Engineer: The target is a DUF4286 family protein from Bacteroidales.

Target sequence: MIVYNTTFHIHKDIVDECLEYLKNSYIPKASESGILYSPYLRRILDSRNEEGESFSVQFHTRDIDSLNEWVRKEGGALQQDLIGRYKEKIAGFSTLLEDIELPK

Starting antibody Fv, numbered sequentially along each chain: VH: EVQLVQSGAEVKKPGESLKISCKGSGYDSSSLTIGWVRQMPGKGLEWMGIIIILFSIKRYSPSFQGQVTISADKSISTAYLQWSSLKASDTAMYYCARWGWLDGPDPEDIWGQGTMVTVSS VL: DIQMTQSPSTLSASVGDRVTITCRASQSILLNLAWYQQRPGKAPKLLIYKFDELQSGVPSRFSGSGSGTEFTLTISSLQPDDFATYYCQHTLGFETPSTFGQGTKVEIK

Modelled complex:
Amino acid sequence: MIVYNTTFHIHKDIVDECLEYLKNSYIPKASESGILYSPYLRRILDSRNEEGESFSVQFHTRDIDSLNEWVRKEGGALQQDLIGRYKEKIAGFSTLLEDIELPK
Amino acid sequence: EVQLVQSGAEVKKPGESLKISCKGSGYDSSSLTIGWVRQMPGKGLEWMGIIIILFSIKRYSPSFQGQVTISADKSISTAYLQWSSLKASDTAMYYCARWGWLDGPDPEDIWGQGTMVTVSS
Amino acid sequence: DIQMTQSPSTLSASVGDRVTITCRASQSILLNLAWYQQRPGKAPKLLIYKFDELQSGVPSRFSGSGSGTEFTLTISSLQPDDFATYYCQHTLGFETPSTFGQGTKVEIK
């Protein structure tokens, strides 16, 4: 199983508004089809500075092929919505993680 | 429109220090994300690292970690690449380029003109 | 780190030929791939971003395809102006350093 993580760096002037947008619009839209599921929004501790804070938005997906389908069909439009809304006050990067079974 | 203007060509000797610059100008250039790219004579492009100027957040290619320092001055929308002690193997063209933010739609679509650095005794 | 492997390293083709350049990533980069053209003595020029999006002002004979780990740049009918070196680049993530392919030199004969 794959975790699709996006780390957002958010300017201090828009943190509260951007978090509200992520919770109420971005995350629901990203998971609407069910390809991405089990969302988490997390604050990255020790990421604060004078300019802003960093946050992680994570989703699970079945496999890389499913994630590619989501990115092609839905992800691009969602990224454009974020860019259009917040412009240069937000930056973000993605990381792919693979679940490793833990022993019992 | 954003433009990237790099500092001029440099001729240096081994062991000397150097700091070259990449200044953004135009609309809202203070929030640029800048990548540095090396091209040795007759060779391909090598990604060196990136800096998000607004946040002063940077990452290096493993090959360049500890070899150069990437920095910025957000008050003048300028990114820097610097060496504490140049080697002859640092002879190359150095480009800065804009990187898209969120794995962006236009990573590297705006390039500086390049800074030629020549290191020879 | 993600390795980007281009093939071929050099190719020779005639005007009018269909040219295909392949770029393989060592792991999935989703759709975060760009193609650049570089003429001698010039900065690289972006041709294609997000693997298949044509940059403004780029001729329609250029196209990109692929996904995940395998990507292709196609020039449908090679023109004299297409003599150059082409690079792919993955742009996935600040946490995953970007890398370029080693380049493909297209020689027109």

All structures and outcomes here are computed predictions, and none is an experimental measurement.

The first round is VH L54S + VL L30F. VH L54 in CDR-H2 rests against target H11, and VL L30 in CDR-L1 against target L67 and L96. What happens?

Analyst: Predicted affinity increases, and this becomes the working design. VH S54 hydrogen-bonds to the backbone of target E88, while VL F30 keeps the leucine's partners and adds target I64. The ring probably covers that hydrophobic patch more fully, though either mutation could account for the gain.

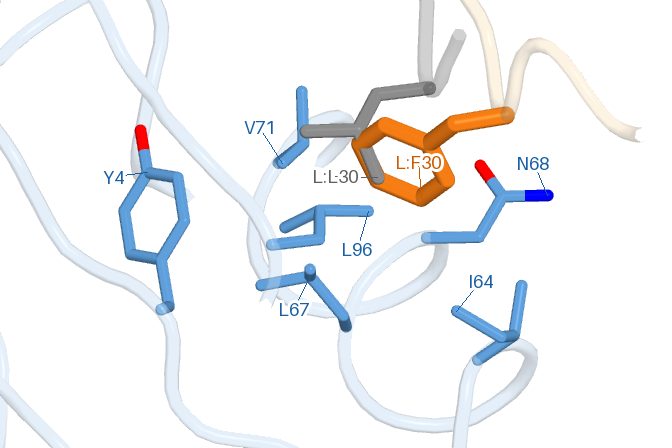
VL L30F near target I64, L67 and L96, with the old side chain gray, the new one orange and target residues blue. Each close-up shows one of several predicted models, with close polar atoms joined by dashes; the discussion ignores those that don't recur across predictions.

Engineer: Next is VH S30N + S54G + I57L. VH S30 in CDR-H1 grazes target E88, VH S54 bonds to it, and VH I57 in CDR-H2 lies on target H9.

Analyst: This scores below the working design, so it is dropped. VH N30 and L57 keep similar contacts, but glycine lacks a hydroxyl, and the lost hydrogen bond to target E88 is a plausible cost.

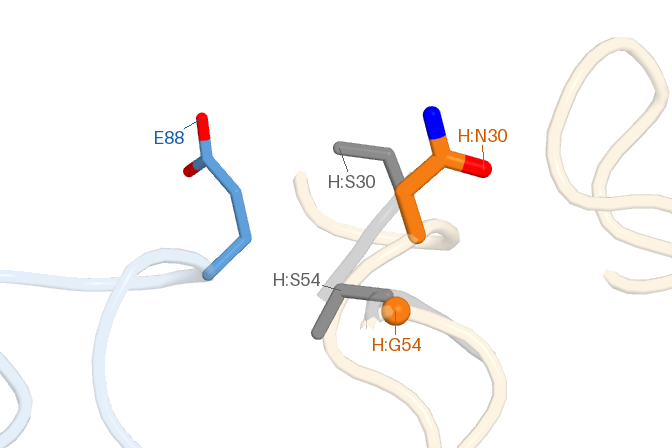
VH S30N + S54G beside target E88.

Engineer: What about VH D28G + F55L with VL L31W + K50T? VH D28 touches target K87 near the like-charged E88, and VH F55 lies across target H9–H11 and K89–A91. VL L31 meets target N68, and VL K50 in CDR-L2 brushes target R72.

Analyst: Predicted binding is much weaker. No reliable pose emerges, so there are no new contacts to interpret. Removing the broadly engaged VH F55 ring is one suspect.

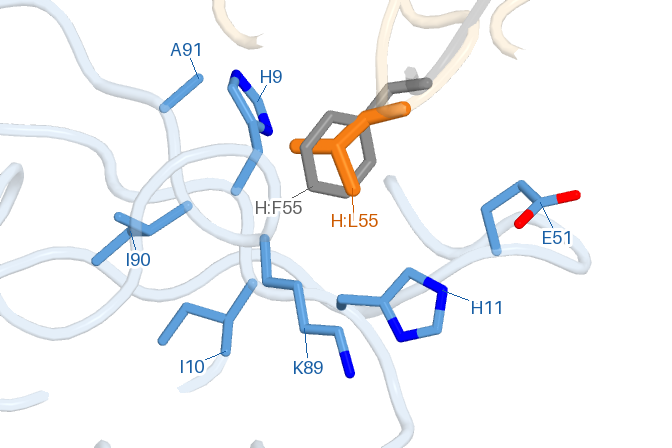
VH F55L with target H9–H11 and K89–A91.

Engineer: Now VH L102G + D103I + P105D in CDR-H3, with VL L92Q in CDR-L3. VH L102 sits on target G92 and F93, and VH D103 hydrogen-bonds to target S94. The other two have no stable contact.

Analyst: The calculation favors this set, and all four carry forward. VH G102 makes a backbone-to-backbone hydrogen bond with target G92. VH I103 turns to target Y4, W70 and V71, with a backbone bond to Q79, while VH D105 approaches target S94. VL Q92 stays clear. Glycine may let the loop lie against the strand while isoleucine finds nonpolar company.

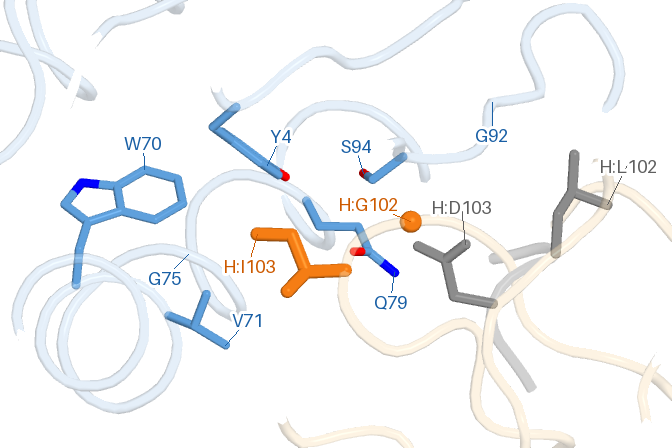
VH D103I + L102G near target Y4, W70, V71, Q79, G92 and S94, with the old binder overlaid on the new pose.

Engineer: How does VH I52L + I57F + VL F51W do? VH I52 in CDR-H2 contacts target A91, VH I57 contacts target H9, and VL F51 in CDR-L2 skims target R72.

Analyst: It scores far below the working design. VH L52 shifts to target H9 and F93, VH F57 stays on H9, and VL W51 reaches target N68 and R72. However, VH W101 loses its backbone bond to target Q79, so the new shapes may unsettle CDR-H3.

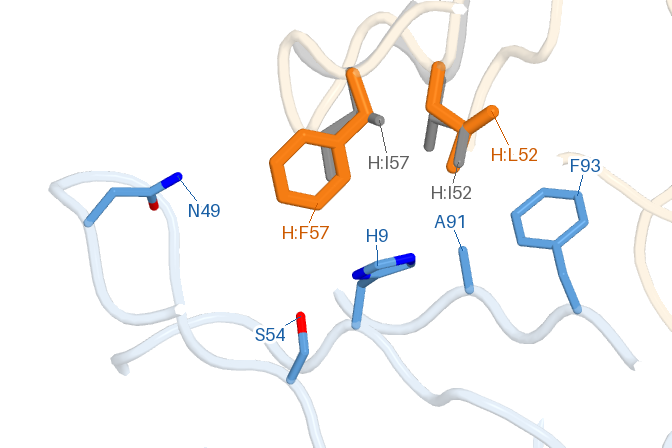
VH I52L + I57F near target H9, A91 and F93.

Engineer: Consider VH S31T + VL L31E. The CDR-H1 serine rests on target E88, and the leucine on target N68 and V71.

Analyst: Predicted affinity decreases sharply. VH T31 only grazes target K87 and E88. VL E31 hydrogen-bonds to target N68 but sits near the acidic D65, and neighboring VL F30 loses target L67. Charge repulsion and lost nonpolar contact probably outweigh the new bond.

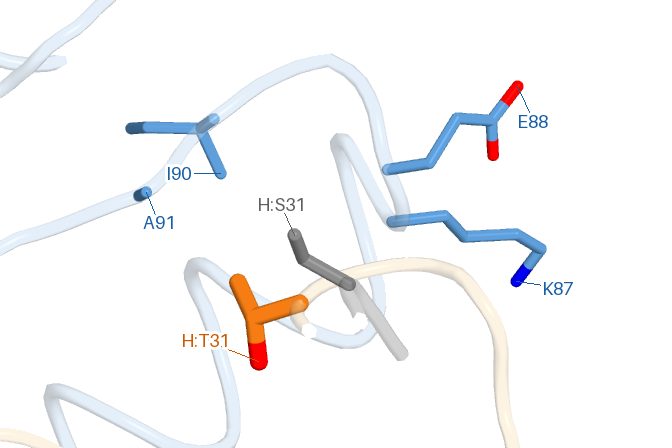
VH S31T near target K87 and E88.

Engineer: And VH F55Y + I57L + VL L31D? VH F55 spans the target segments around H9 and A91, VH I57 touches target H9, and VL L31 lies on the helix at target N68 and V71.

Analyst: These are predicted to impair binding greatly, and the model finds no convincing placement. The tyrosine hydroxyl may not fit, or aspartate may suit the helix as poorly as glutamate appears to.

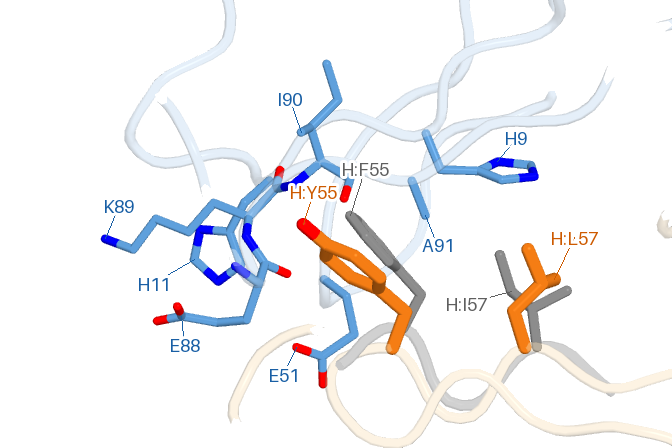
VH F55Y + I57L near target H9, H11 and K89–A91, with the variant overlaid on the earlier pose.

Engineer: This round is VH S54R + VL L31N, changing the serine bonded to target E88 and the leucine on target N68 and V71.

Analyst: The pair is strongly disfavored by the calculation. VH R54 hydrogen-bonds to target H11 instead of pairing with E88, and VL N31 hardly reaches target N68. Even uncharged, a polar side chain seems a poor substitute for that leucine, though the lost serine bond may matter too.

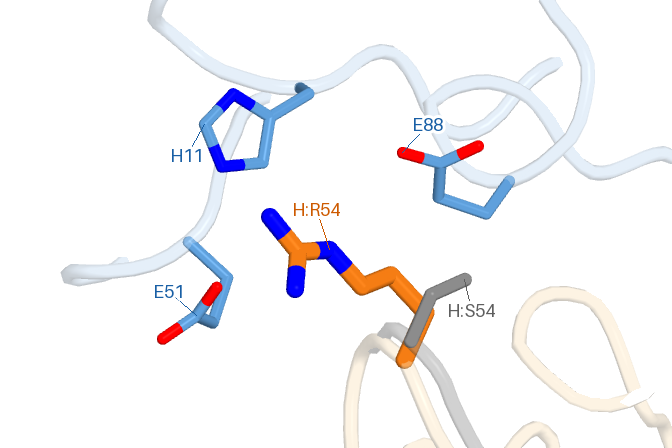
VH S54R among target H11, E51 and E88.

Engineer: What of VH S31L + I103H + VL F30Y? VH S31 touches target E88, VH I103 engages target Y4, W70, V71 and Q79, and VL F30 covers target I64, L67, N68 and L96.

Analyst: Predicted binding is weaker. VH L31 makes no lasting contact, VH H103 just brushes target Q79, and VL Y30 retains only target I64 and L96. Added polarity likely suits neither hydrophobic site.

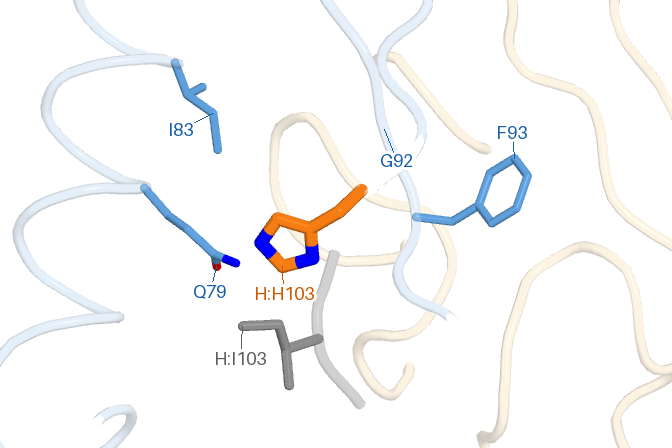
VH I103H near target Q79 and I83, with the old binder overlaid on the new pose.

Engineer: Next comes VH I52L + F55M + D105G. VH I52 sits on target A91, VH F55 bridges target H9–H11 and K89–A91, and VH D105 lightly touches target F93 and S94.

Analyst: The variant scores below the working design. VH L52 adds target H9, and VH G105 drifts toward target Q79. VH M55 touches target H9, I10 and E51 but gives up K89–A91, suggesting that a flexible chain cannot replace the flat ring.

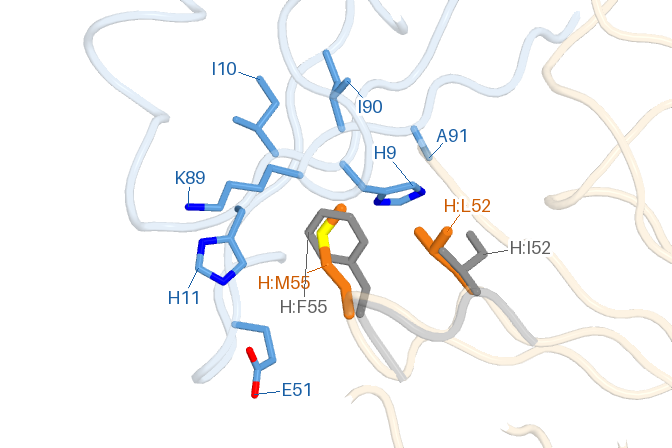
VH F55M + I52L near target H9–H11 and K89–A91.

Engineer: Then take VH F55W + VL F51T. The first phenylalanine bridges those same segments, and the second has only a glancing contact with target R72.

Analyst: There is a large decrease in predicted affinity, with no dependable pose. Tryptophan may be too big for the site, though the VL mutation could also contribute.

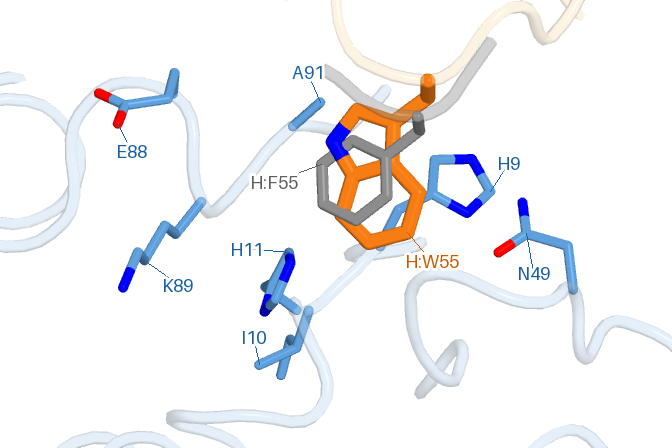
VH F55W near target H9–H11, K89 and A91.

Engineer: How about VH S30Y + S31R + I52N with VL L31I? VH S30 skirts target I83, K87 and E88, VH S31 meets target E88, and VH I52 meets target A91. VL L31 touches target N68 and V71.

Analyst: The calculation disfavors them. VH Y30 settles against target I83 and K87, but VH R31 forms no salt bridge, VH N52 loosens from target A91, and VL I31 loses target V71. Those losses may outweigh the tyrosine's new contacts.

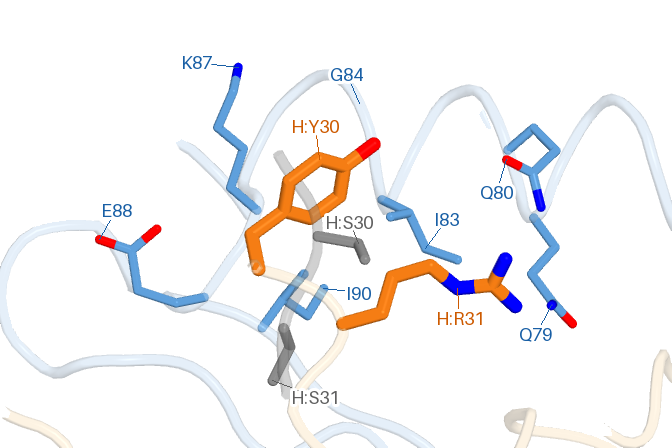
VH S31R + S30Y near target I83, K87 and E88.

Engineer: Now VH S31W + VL F30L. The serine contacts target E88, and the phenylalanine contacts target I64, L67, N68 and L96.

Analyst: This is predicted to impair binding. VH W31 spreads over target I83, K87 and E88, while VL L30 lets go of target I64 and N68. That fits a preference for phenylalanine at VL 30, without isolating it.

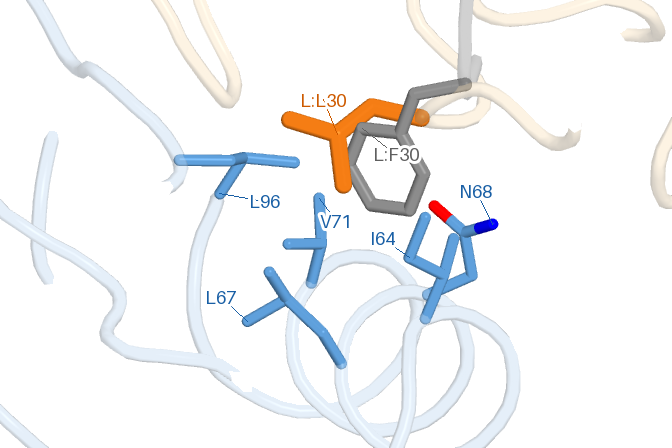
VL F30L near target I64, L67, N68 and L96.

Engineer: What follows from VH W101K + VL N32Y + E95A? VH W101 in CDR-H3 touches target F8, I83, A91 and G92, and its backbone bonds to target Q79. VL N32 in CDR-L1 has no regular partner, and VL E95 in CDR-L3 rests on target F93.

Analyst: Predicted binding is stronger, and all three join the working design. The new side chains make only light contacts: VH K101 with target I83, VL Y32 with target Y4, S94 and L96, and VL A95 with target F93–T95. However, VH G104 gains a backbone bond to target G92, and VH I103 moves from target Y4 and W70 to I83. Removing the bulky tryptophan may let CDR-H3 pair more closely with the strand.

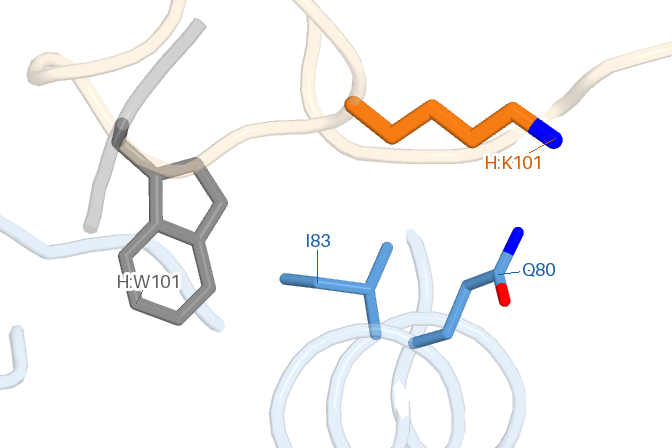
VH W101K near target Q80 and I83, with the old binder overlaid on the new pose.

Engineer: Next is VH I52K + S54I. VH I52 lies on target A91, and VH S54 bonds to the backbone of target E88.

Analyst: Predicted affinity decreases. VH K52 hydrogen-bonds to the backbone of target G92 while VH G104 loses its bond there, hinting at competition. VH I54 touches target E88 but has no hydroxyl to offer it.

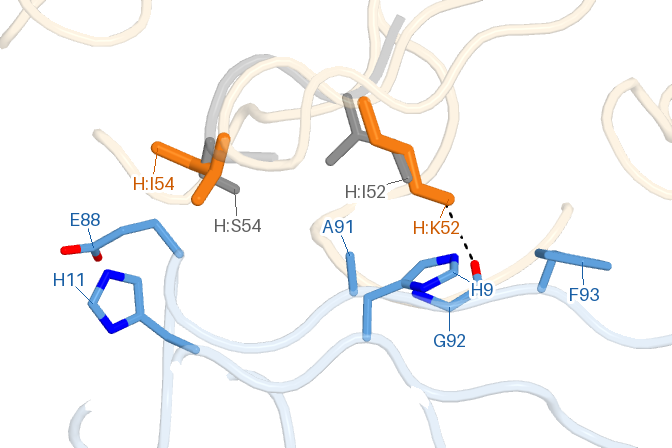
VH I52K + S54I near target E88, A91 and G92.

Engineer: And VH S30Q + F55L? The serine is at the fringe of target I83, K87 and E88, and the ring covers target H9–H11 and K89–A91.

Analyst: It scores well below the working design. VH Q30 remains peripheral, and VH L55 keeps only target H9 and H11. As with methionine, losing the bridge to the second segment is the likely problem.

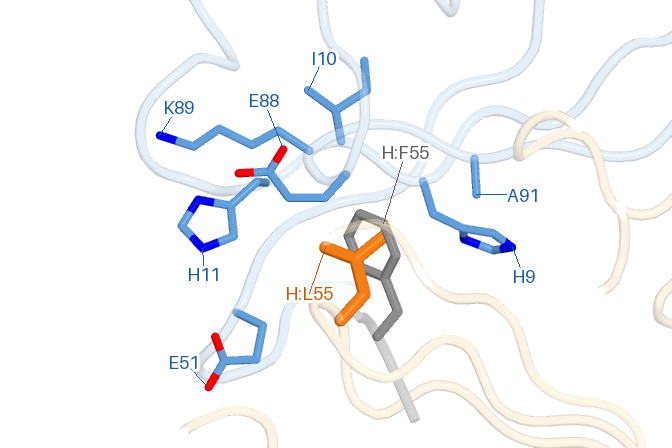
VH F55L near target H9–H11, K89 and A91.

Engineer: Consider VH S30A + G104F + E108F. VH S30 brushes target I83, K87 and E88, VH G104 pairs with the backbone of target G92, and VH E108 in CDR-H3 stays off the target.

Analyst: The set is disfavored by the calculation. VH A30 touches target E88, VH F108 remains unengaged, and VH F104 reaches target T6, F8 and Q79. Yet the backbone bonds from VH 102 and 104 to target G92 disappear, so the ring probably pushes the loop off the strand.

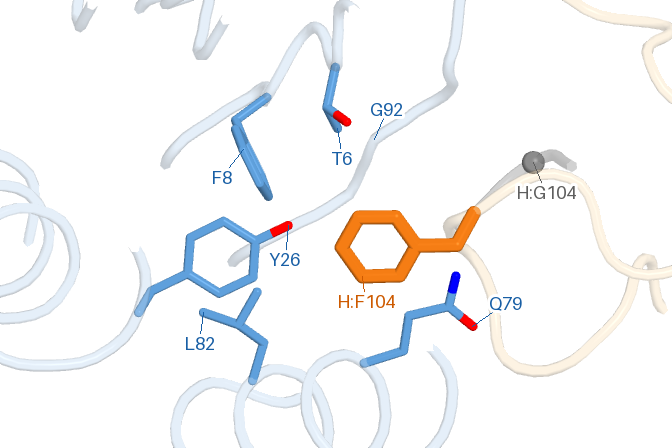
VH G104F near target T6, F8, Q79 and G92, with the old binder overlaid on the new pose.

Engineer: What about VH G100R in CDR-H3 with VL T91D in CDR-L3? Neither current residue consistently touches the target.

Analyst: Predicted binding is far weaker. Neither new residue engages the target, so the contacts do not explain it. The added bulk and charge might disturb the antibody's own loops.

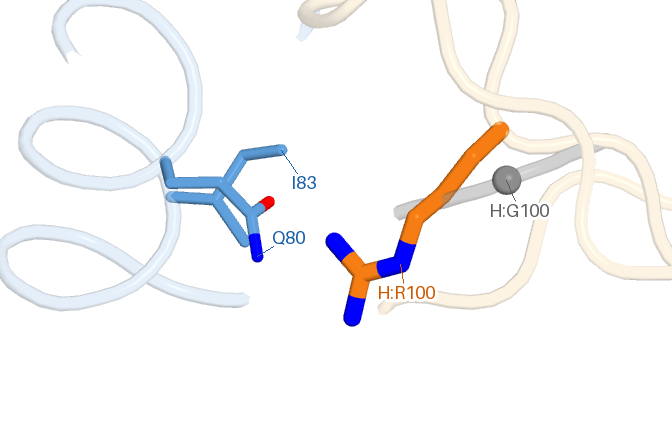
VH G100R with target Q80 and I83.

Engineer: Which design is best overall?

Analyst: The working design from round 14, which scores far above the start and has a confidently predicted interface. It carries VH L54S + W101K + L102G + D103I + P105D and VL L30F + N32Y + L92Q + E95A.

Final sequence: VH: EVQLVQSGAEVKKPGESLKISCKGSGYDSSSLTIGWVRQMPGKGLEWMGIIIISFSIKRYSPSFQGQVTISADKSISTAYLQWSSLKASDTAMYYCARWGKGIGDDPEDIWGQGTMVTVSS VL: DIQMTQSPSTLSASVGDRVTITCRASQSIFLYLAWYQQRPGKAPKLLIYKFDELQSGVPSRFSGSGSGTEFTLTISSLQPDDFATYYCQHTQGFATPSTFGQGTKVEIK

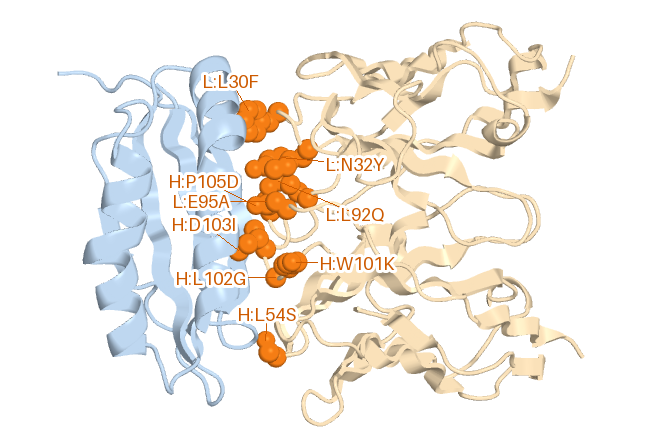
The whole final complex, with the target pale blue, the binder pale orange and side chains that differ from the start as orange spheres.

Engineer: What does this target want from a binder?

Analyst: Mutations came in groups, so individual preferences are inferences. The predictions favor a CDR-H3 that lies close along the target strand, with glycines at VH 102 and 104 bonding to target G92 and a hydrophobic VH I103 against target Q79 and I83. VH D105 and VL Q92 hydrogen-bond to target S94, and VL F94 covers target F93.

On one side, they favor phenylalanine at VH 55 bridging target H9–H11 and K89–A91, isoleucine at VH 52 on target A91, and small serines at VH 31 and 54 beside target E88. On the other, they favor nonpolar VL F30 on target I64, L67 and L96, and VL L31 on target V71. The final model also has salt bridges from VL D52 and E53 to target R72, and from framework VH K74 to target E51, which no round changes directly.

The predictions argue against replacing VH F55, putting polar or acidic groups at VL 31, or adding bulk that trades backbone hydrogen bonds for extra side-chain contact.